Engineer: The target is uS15, a protein of the small ribosomal subunit, from Ureaplasma urealyticum serovar 10. The binder is an antibody Fv, with heavy (HC) and light (LC) chains each numbered sequentially.

Target sequence: MAVSKQQKHDLTVKFGGSASNTGKTEVQVAILSAEIDSLTTHMIENKKDKASKRGLYKKVAQRKKLLSYLQRVDIERYRALIKELNLRG

Starting design: VH: EVKLVESGGGLVKPGGSLKLSCAASGFTFSNYLMSWVRQTPEKRLEWVVSITPKGNTHYLDSVKGRFTVSRDNARNILYLQMTSLRSEDTAMYFCARFNIYETEGPWGYDVWGAGTSVTVSS VL: DVLMTQTPLSLPVSLGDQASISCRSSQTVDESGILTTVDWFLQKPGQSPKLLIYKISNRASGVPDRFSGSGSGTDFTLKISRVEAEDLGVYYCFQWSPDSSTFGGGTKLEIK

Computed backbone of the complex, before any changes:
Amino acid sequence: MAVSKQQKHDLTVKFGGSASNTGKTEVQVAILSAEIDSLTTHMIENKKDKASKRGLYKKVAQRKKLLSYLQRVDIERYRALIKELNLRG
Amino acid sequence: EVKLVESGGGLVKPGGSLKLSCAASGFTFSNYLMSWVRQTPEKRLEWVVSITPKGNTHYLDSVKGRFTVSRDNARNILYLQMTSLRSEDTAMYFCARFNIYETEGPWGYDVWGAGTSVTVSS
Amino acid sequence: DVLMTQTPLSLPVSLGDQASISCRSSQTVDESGILTTVDWFLQKPGQSPKLLIYKISNRASGVPDRFSGSGSGTDFTLKISRVEAEDLGVYYCFQWSPDSSTFGGGTKLEIK
Repeated sequence: MAVSKQQKHDLTVKFGGSASNTGKTEVQVAILSAEIDSLTTHMIENKKDKASKRGLYKKVAQRKKLLSYLQRVDIERYRALIKELNLRG
Repeated sequence: EVKLVESGGGLVKPGGSLKLSCAASGFTFSNYLMSWVRQTPEKRLEWVVSITPKGNTHYLDSVKGRFTVSRDNARNILYLQMTSLRSEDTAMYFCARFNIYETEGPWGYDVWGAGTSVTVSS
Repeated sequence: DVLMTQTPLSLPVSLGDQASISCRSSQTVDESGILTTVDWFLQKPGQSPKLLIYKISNRASGVPDRFSGSGSGTDFTLKISRVEAEDLGVYYCFQWSPDSSTFGGGTKLEIK
């Protein structure tokens, strides 16, 4: 269900270029995207779990804020990221 | 290669029963939400039933109580047991995989079988 | 349940034309696209439906960029910028939620 420490590490290396670059916008979006997949899977099995539903929507809102920021400051990084993560095409 | 192959369709009288099967290959079947979708002779598409990886089910209201979906994750087979069949159940029945993993490809019904035909007629 | 009203029922075109297909839902679709969504399918003659557009505007694998999806709220549109012979068939819009799903009535794209 939850995104593991190893998975977060691998995403940080992939999108950040090093395991220490956890603050890079692309890294945060990648980790949020994995977490959203995990929670969506949980919600399909547990549609009455309102706390998890709120958590899912919170993460989606956070990802949207980060993507809007990236789009505003660097459109080419934004385009590369949404293509790599299969977000909104 | 991801494949879904349906079988078990046929001609049956109203009130009768049929059991449809869908053999899955080329992917980790147990991780996916699976569905039966039917196409009527008028070419309308209807979602019929879904079953989650853990076995939770959701049915179209008009088939609830008459149809039972199940899955055999060890054999990679999806089933649809149909009973008390009516003429309006006449359709081509498709097996479909629903991908919910945004990071792994297209979200939604990304793989369909070719279908198996069910005719309910006197 | 959500009703999906699709127009037109038949859309005759010449090759190279633009085509536009509309779908209206009876309830507002969540714009975030998380637990509800709108997708588009193409069914060519003799084939099963194939996913064309998912989550309103995303092209499925291998779908040419002449296909685009858009919309929000209750109104959704599929556009084909230059129709090719391989695009002929029936298009269906589709609304998904975890416990129910609904297809539109279909639009047959055919040659004039």

Where does the antibody sit?

Analyst: On a mostly helical surface. The HC meets the target's Ser33, Asp37, Thr41, Ile44, Glu45 and Arg63. The LC covers a largely hydrophobic patch including Met43, Leu56, Tyr57 and Val60, and reaches the loop residues Lys47 and Arg88. All structures and outcomes here are computed, not measured. Each mutant is compared with the parent, the best design so far.

Engineer: What happens with aspartate in place of HC Glu102, in CDR-H3?

Analyst: It scores below the parent. Glu102 forms a salt bridge with the target's Arg63, while its backbone hydrogen-bonds to the like-charged Asp37. The mutant has no reliable pose, but aspartate keeps the charge and shortens the side chain, so reach probably matters.

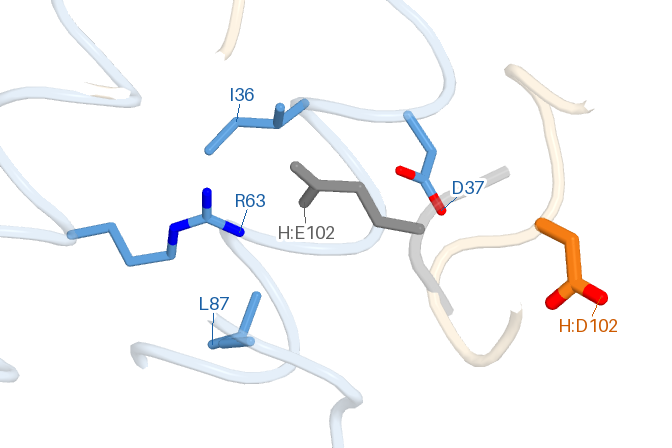
Aspartate in place of HC Glu102, overlaid on the parent's pose near Asp37 and Arg63, with the old side chain gray, the new one orange and target residues blue. Dashes in these pictures mark polar contacts in a single prediction; a bond that most other predictions lack is treated as absent in the text.

Engineer: And glutamine in place of HC Lys54, in CDR-H2?

Analyst: This scores below the parent, with no dependable placement. Lys54 lies against the target's Glu45 and hydrogen-bonds to it through the backbone. Glutamine could keep that bond, so the cost may come from removing a positive charge beside an acid.

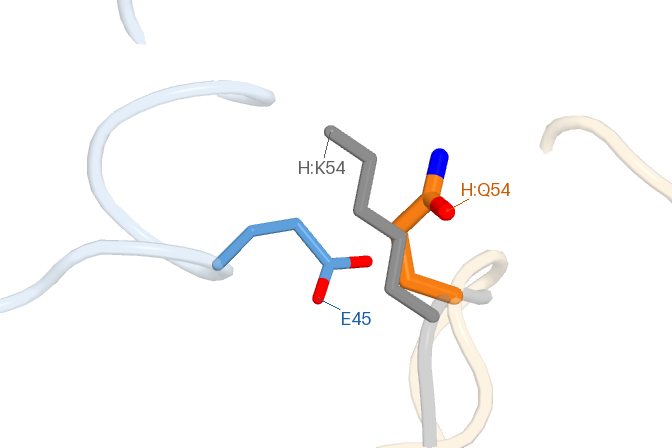
Glutamine in place of HC Lys54, beside the target's Glu45.

Engineer: Take valine in place of LC Leu35, in CDR-L1, with phenylalanine in place of LC Tyr54, in the framework.

Analyst: The pair scores far below the parent. Leu35 nestles among the target's Met43, Lys53, Leu56 and Tyr57, whereas Tyr54 only grazes Asn86. Valine may be too short for that patch, but the pose is uncertain and neither swap is isolated.

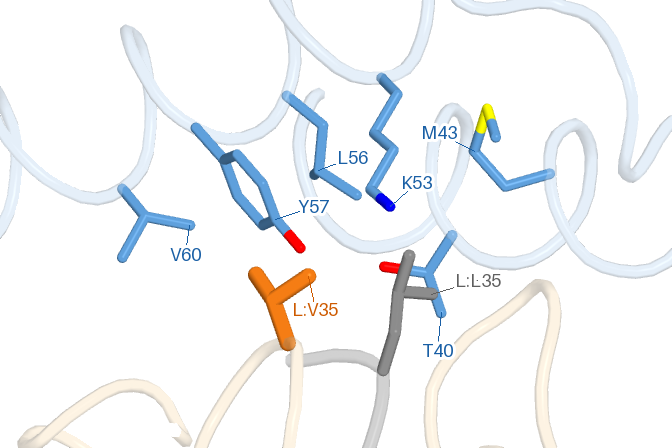
Valine in place of LC Leu35, with target Met43, Lys53, Leu56 and Tyr57.

Engineer: What about tyrosine in place of HC Thr52, in CDR-H2, plus arginine in place of LC Asn58, in CDR-L2?

Analyst: That mutant scores far below the parent and cannot be placed with confidence. Thr52 touches the target's Ile44 and hydrogen-bonds to Glu45, while Asn58 bonds to the backbone of Arg88. A bulky ring could crowd the first spot, and arginine could repel Arg88.

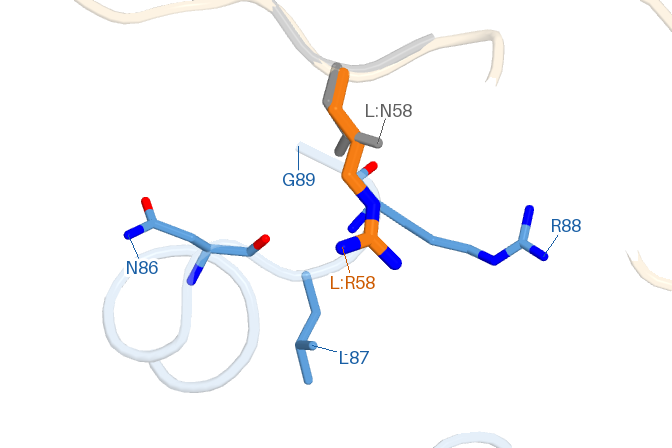
Arginine in place of LC Asn58, overlaid on the parent's pose near target Asn86, Leu87 and Arg88.

Engineer: How does leucine in place of HC Thr52 fare with aspartate in place of LC Ser32, in CDR-L1?

Analyst: It scores below the parent, and its pose is unresolved. Leucine has no hydroxyl to offer the target's Glu45. Ser32 only brushes Val60, where aspartate would put a charge near a hydrophobic side chain. Either could be responsible.

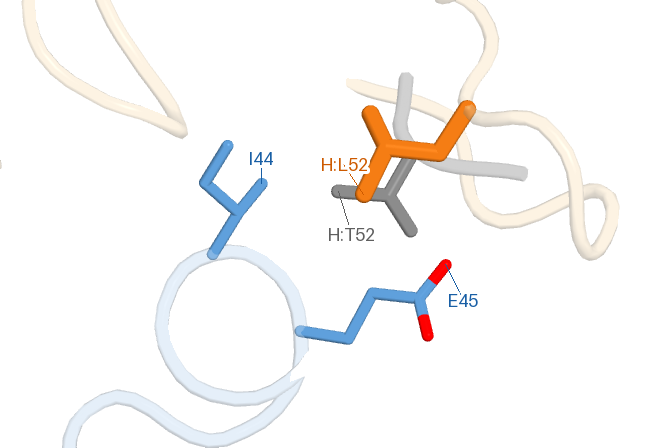
Leucine in place of HC Thr52, near target Ile44 and Glu45.

Engineer: Suppose leucine in place of HC Thr52 comes with serine in place of HC Asn56, in the same loop.

Analyst: The combination scores below the parent, without a trustworthy pose. Asn56 hydrogen-bonds to both the side chain and backbone of the target's Glu45, and serine may fall short. Both swaps plausibly disturb the polar cradle around that glutamate.

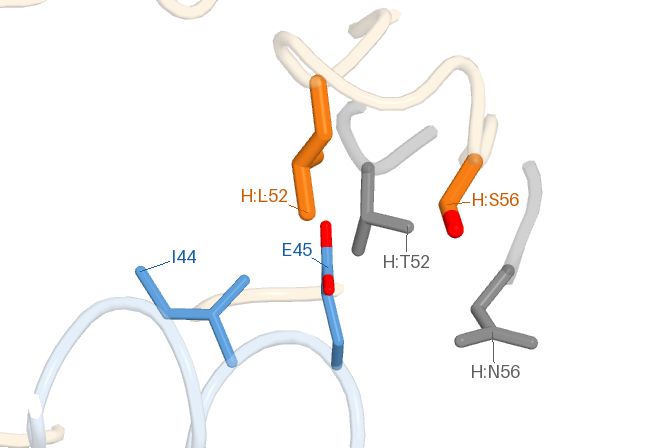
Leucine in place of HC Thr52 and serine in place of HC Asn56, near target Ile44 and Glu45.

Engineer: What of isoleucine in place of LC Leu35, with threonine in place of LC Asp99, in CDR-L3?

Analyst: Together they score far below the parent. Threonine cannot make Asp99's salt bridge to the target's Lys47, and isoleucine branches closer to the backbone than leucine, which may spoil the fit around Met43 and Leu56. With no firm pose, both remain inferences.

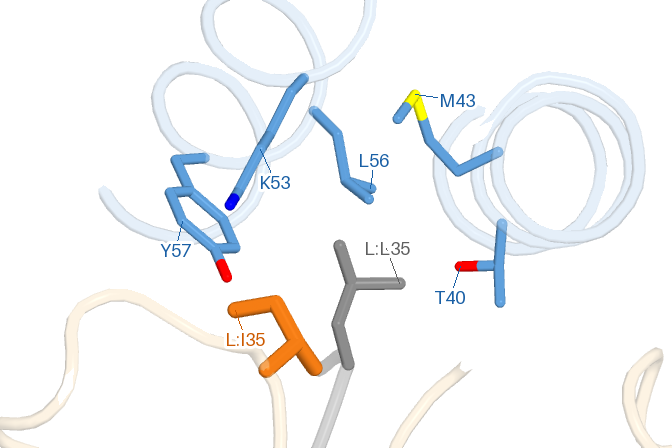
Isoleucine in place of LC Leu35, overlaid on the parent's pose near target Met43, Lys53, Leu56 and Tyr57.

Engineer: Consider leucine in place of HC Pro53, in CDR-H2, and proline in place of HC Ile100, in CDR-H3.

Analyst: This scores above the parent and replaces it. Pro53 hardly meets the target's Glu45, but Leu53 makes a backbone hydrogen bond to it, plausibly using the amide hydrogen that proline lacks. Pro100 keeps Thr41 and gives up Ile44, while HC Tyr101 settles against Asp37 and Thr41. HC Asn56 loses its bond to Glu45's backbone, and LC Leu35 loses Tyr57. The credit cannot be divided between the swaps.

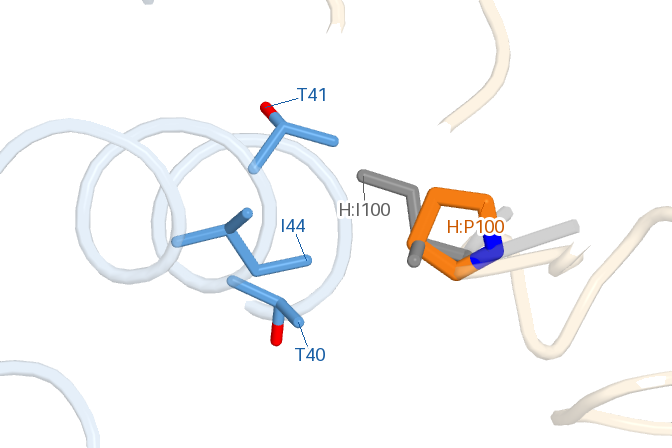
Proline in place of HC Ile100, with target Thr40, Thr41 and Ile44.

Engineer: And proline in place of LC Leu35, with aspartate in place of LC Asn58?

Analyst: That scores far below the new parent, with no credible pose. Leu35 still contacts the target's Met43, Lys53 and Leu56, while Asn58 now just skims Arg88 and Gly89. Proline's shorter reach and constrained backbone make it the likelier culprit, though aspartate may contribute.

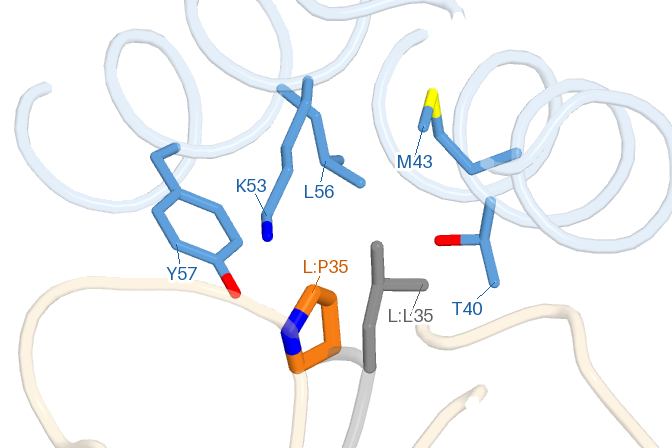
Proline in place of LC Leu35, overlaid on the parent's pose near target Met43, Lys53 and Leu56.

Engineer: How about isoleucine in place of HC Glu104, in CDR-H3, and leucine in place of LC Gly33, in CDR-L1?

Analyst: The mutant scores above the parent, so both swaps carry forward. Neither position touches the target consistently, before or after, and the contacts leave the gain unexplained.

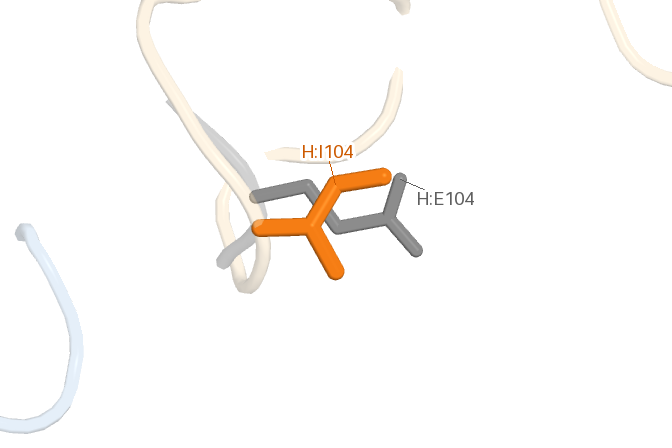
Isoleucine in place of HC Glu104, with no target residue close enough to draw.

Engineer: What does aspartate in place of HC Asn31 do, in CDR-H1?

Analyst: It scores about level with the parent, which stays. Neither residue has a lasting target contact, so the added charge presumably has little to act on.

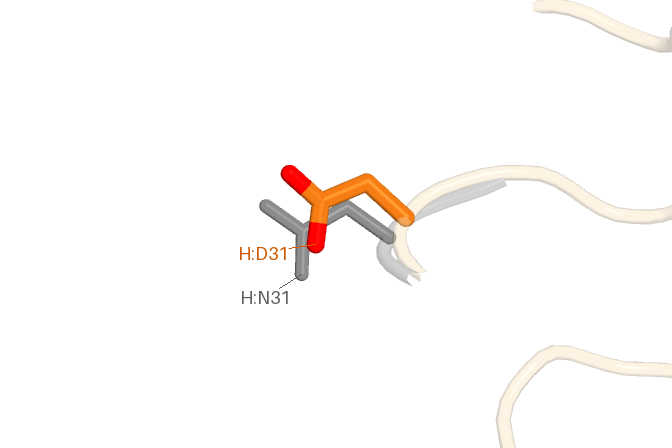
Aspartate in place of HC Asn31, with no target residue within drawing range.

Engineer: Take isoleucine back in place of HC Pro100, with phenylalanine in place of HC Glu102.

Analyst: This pair scores far below the parent. Ile100 regains the target's Ile44, and Phe102 leans on Ile36 while keeping the backbone bond to Asp37. However, the salt bridge to Arg63 goes, HC Tyr101 loses Thr41, and LC Leu35 loses Lys53. The new hydrophobic contacts apparently cannot compensate, though neither swap is isolated.

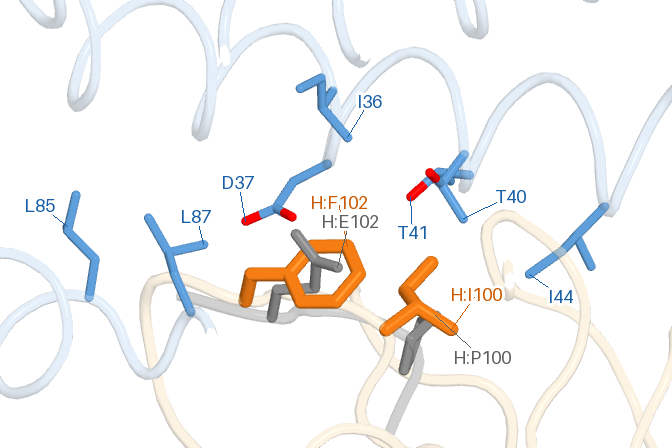
Phenylalanine in place of HC Glu102 and isoleucine in place of HC Pro100, with target Ile36, Asp37, Thr41 and Ile44.

Engineer: And methionine in place of LC Ile34, in CDR-L1?

Analyst: Methionine scores below the parent. Ile34 rests against the target's Leu56, Tyr57 and Val60, whereas Met34 keeps only Val60. A compact, branched side chain seems to fill this spot better than a long, flexible one.

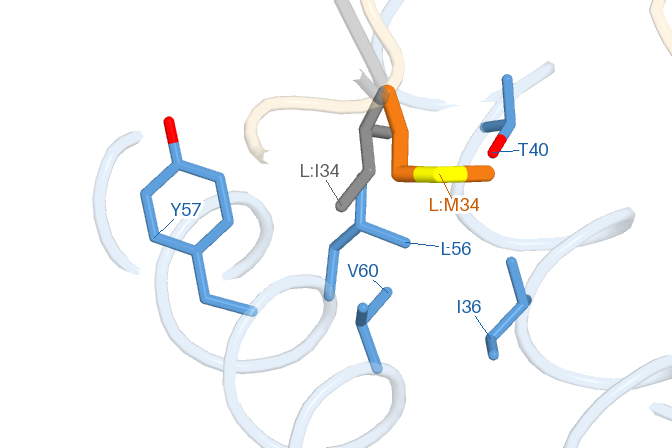
Methionine in place of LC Ile34, near target Leu56, Tyr57 and Val60.

Engineer: What comes of tyrosine in place of HC Trp107, in CDR-H3?

Analyst: It scores above the parent and is kept. Trp107 has no stable target contact, but Tyr107 meets Thr40, perhaps because the smaller ring fits more easily. LC Ile34 trades Tyr57 and Val60 for Thr40, and LC Leu35 recovers Tyr57. The gain comes despite LC Lys55 approaching the like-charged Arg63.

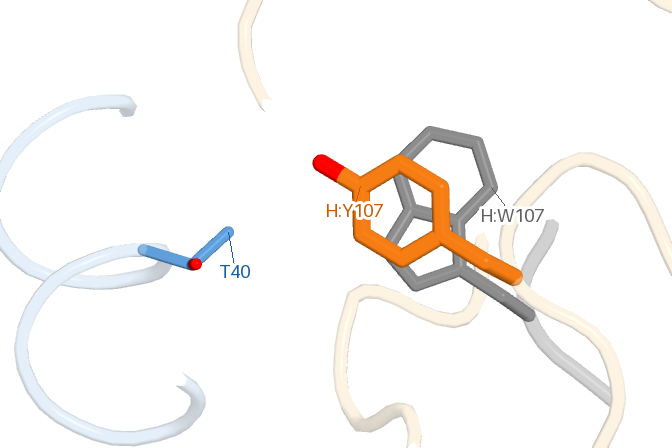
Tyrosine in place of HC Trp107, beside the target's Thr40.

Engineer: What about phenylalanine in place of LC Ser32, with leucine in place of LC Pro98, in CDR-L3?

Analyst: They score above the parent, and both carry forward. Ser32 touches the target's Tyr57, and Phe32 extends to Val60 as well. Pro98 meets only Lys47, whereas Leu98 adds Met43, Ile44 and a backbone hydrogen bond to Lys47. LC Ile34 leaves Thr40 for Ile36 and Tyr57, and LC Trp96 loses Ile44. Broader hydrophobic coverage probably helps, though each swap's share is unknown.

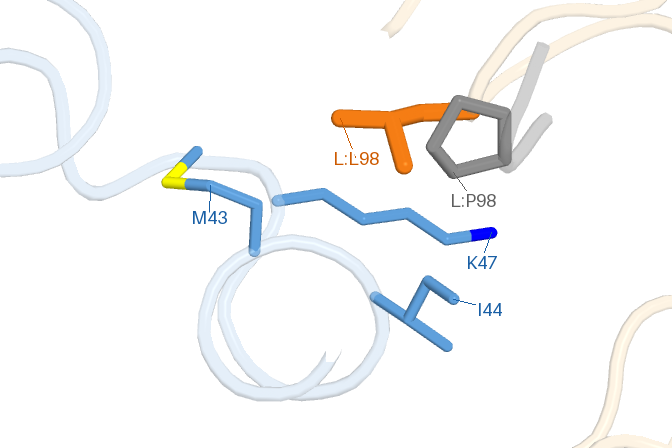
Leucine in place of LC Pro98, with target Met43, Ile44 and Lys47.

Engineer: And serine in place of HC Glu102?

Analyst: Serine scores below the parent. It keeps the backbone bond to the target's Asp37 and adds a side-chain bond, but forfeits the Arg63 salt bridge and the contacts Glu102 now makes with Asn86 and Leu87. HC Pro100 loses Thr41, and HC Tyr101 loses Asp37 and Thr41. Along with the aspartate mutant, this suggests that both length and charge matter.

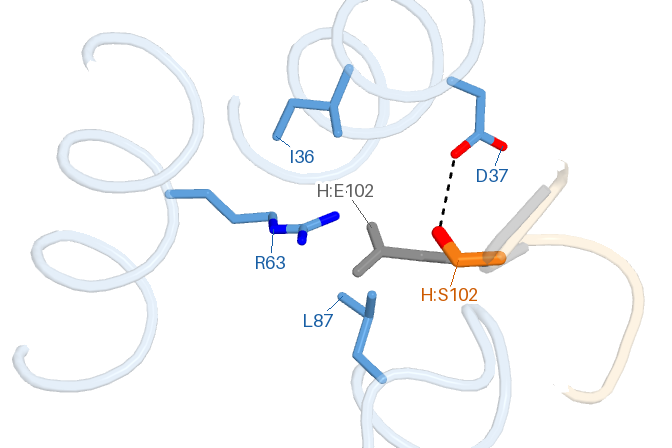
Serine in place of HC Glu102, with target Ile36, Asp37, Arg63 and Leu87.

Engineer: Which design comes out best?

Analyst: The one carrying HC Leu53, Pro100, Ile104 and Tyr107 with LC Phe32, Leu33 and Leu98. It scores far above the start, and its predicted interface is confident.

Final design: VH: EVKLVESGGGLVKPGGSLKLSCAASGFTFSNYLMSWVRQTPEKRLEWVVSITLKGNTHYLDSVKGRFTVSRDNARNILYLQMTSLRSEDTAMYFCARFNPYETIGPYGYDVWGAGTSVTVSS VL: DVLMTQTPLSLPVSLGDQASISCRSSQTVDEFLILTTVDWFLQKPGQSPKLLIYKISNRASGVPDRFSGSGSGTDFTLKISRVEAEDLGVYYCFQWSLDSSTFGGGTKLEIK

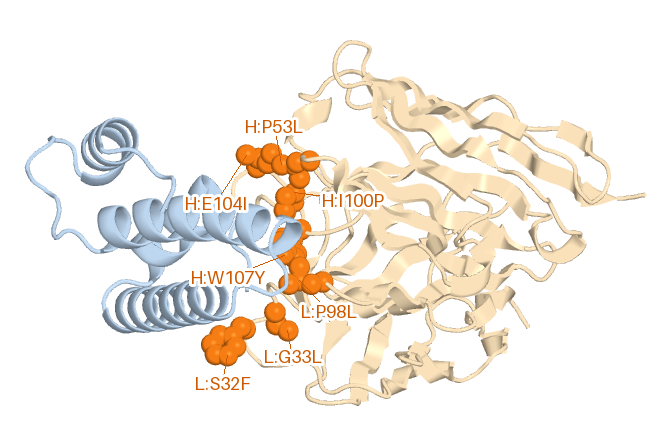
The final complex, with the target pale blue, the binder pale orange and side chains that differ from the start as orange spheres.

Engineer: So what does this target want from a binder?

Analyst: The predictions favor hydrogen bonds around the target's Glu45, from HC Thr52, Asn56 and the backbones of Leu53 and Lys54. They favor a long acidic side chain at HC 102 to reach Arg63, with HC Thr103 bonding to Asp37 and HC Pro100, Tyr101 and Tyr107 covering Thr40 and Thr41. The patch spanning Met43, Ile44, Leu56, Tyr57 and Val60 suits hydrophobic side chains: LC Phe32, Ile34, Leu35 and Leu98.

They disfavor shortening or neutralizing HC Glu102, glutamine at HC 54 and methionine at LC 34. Replacing HC Thr52, LC Leu35 or LC Asn58 also looks risky, although that evidence comes only from paired swaps.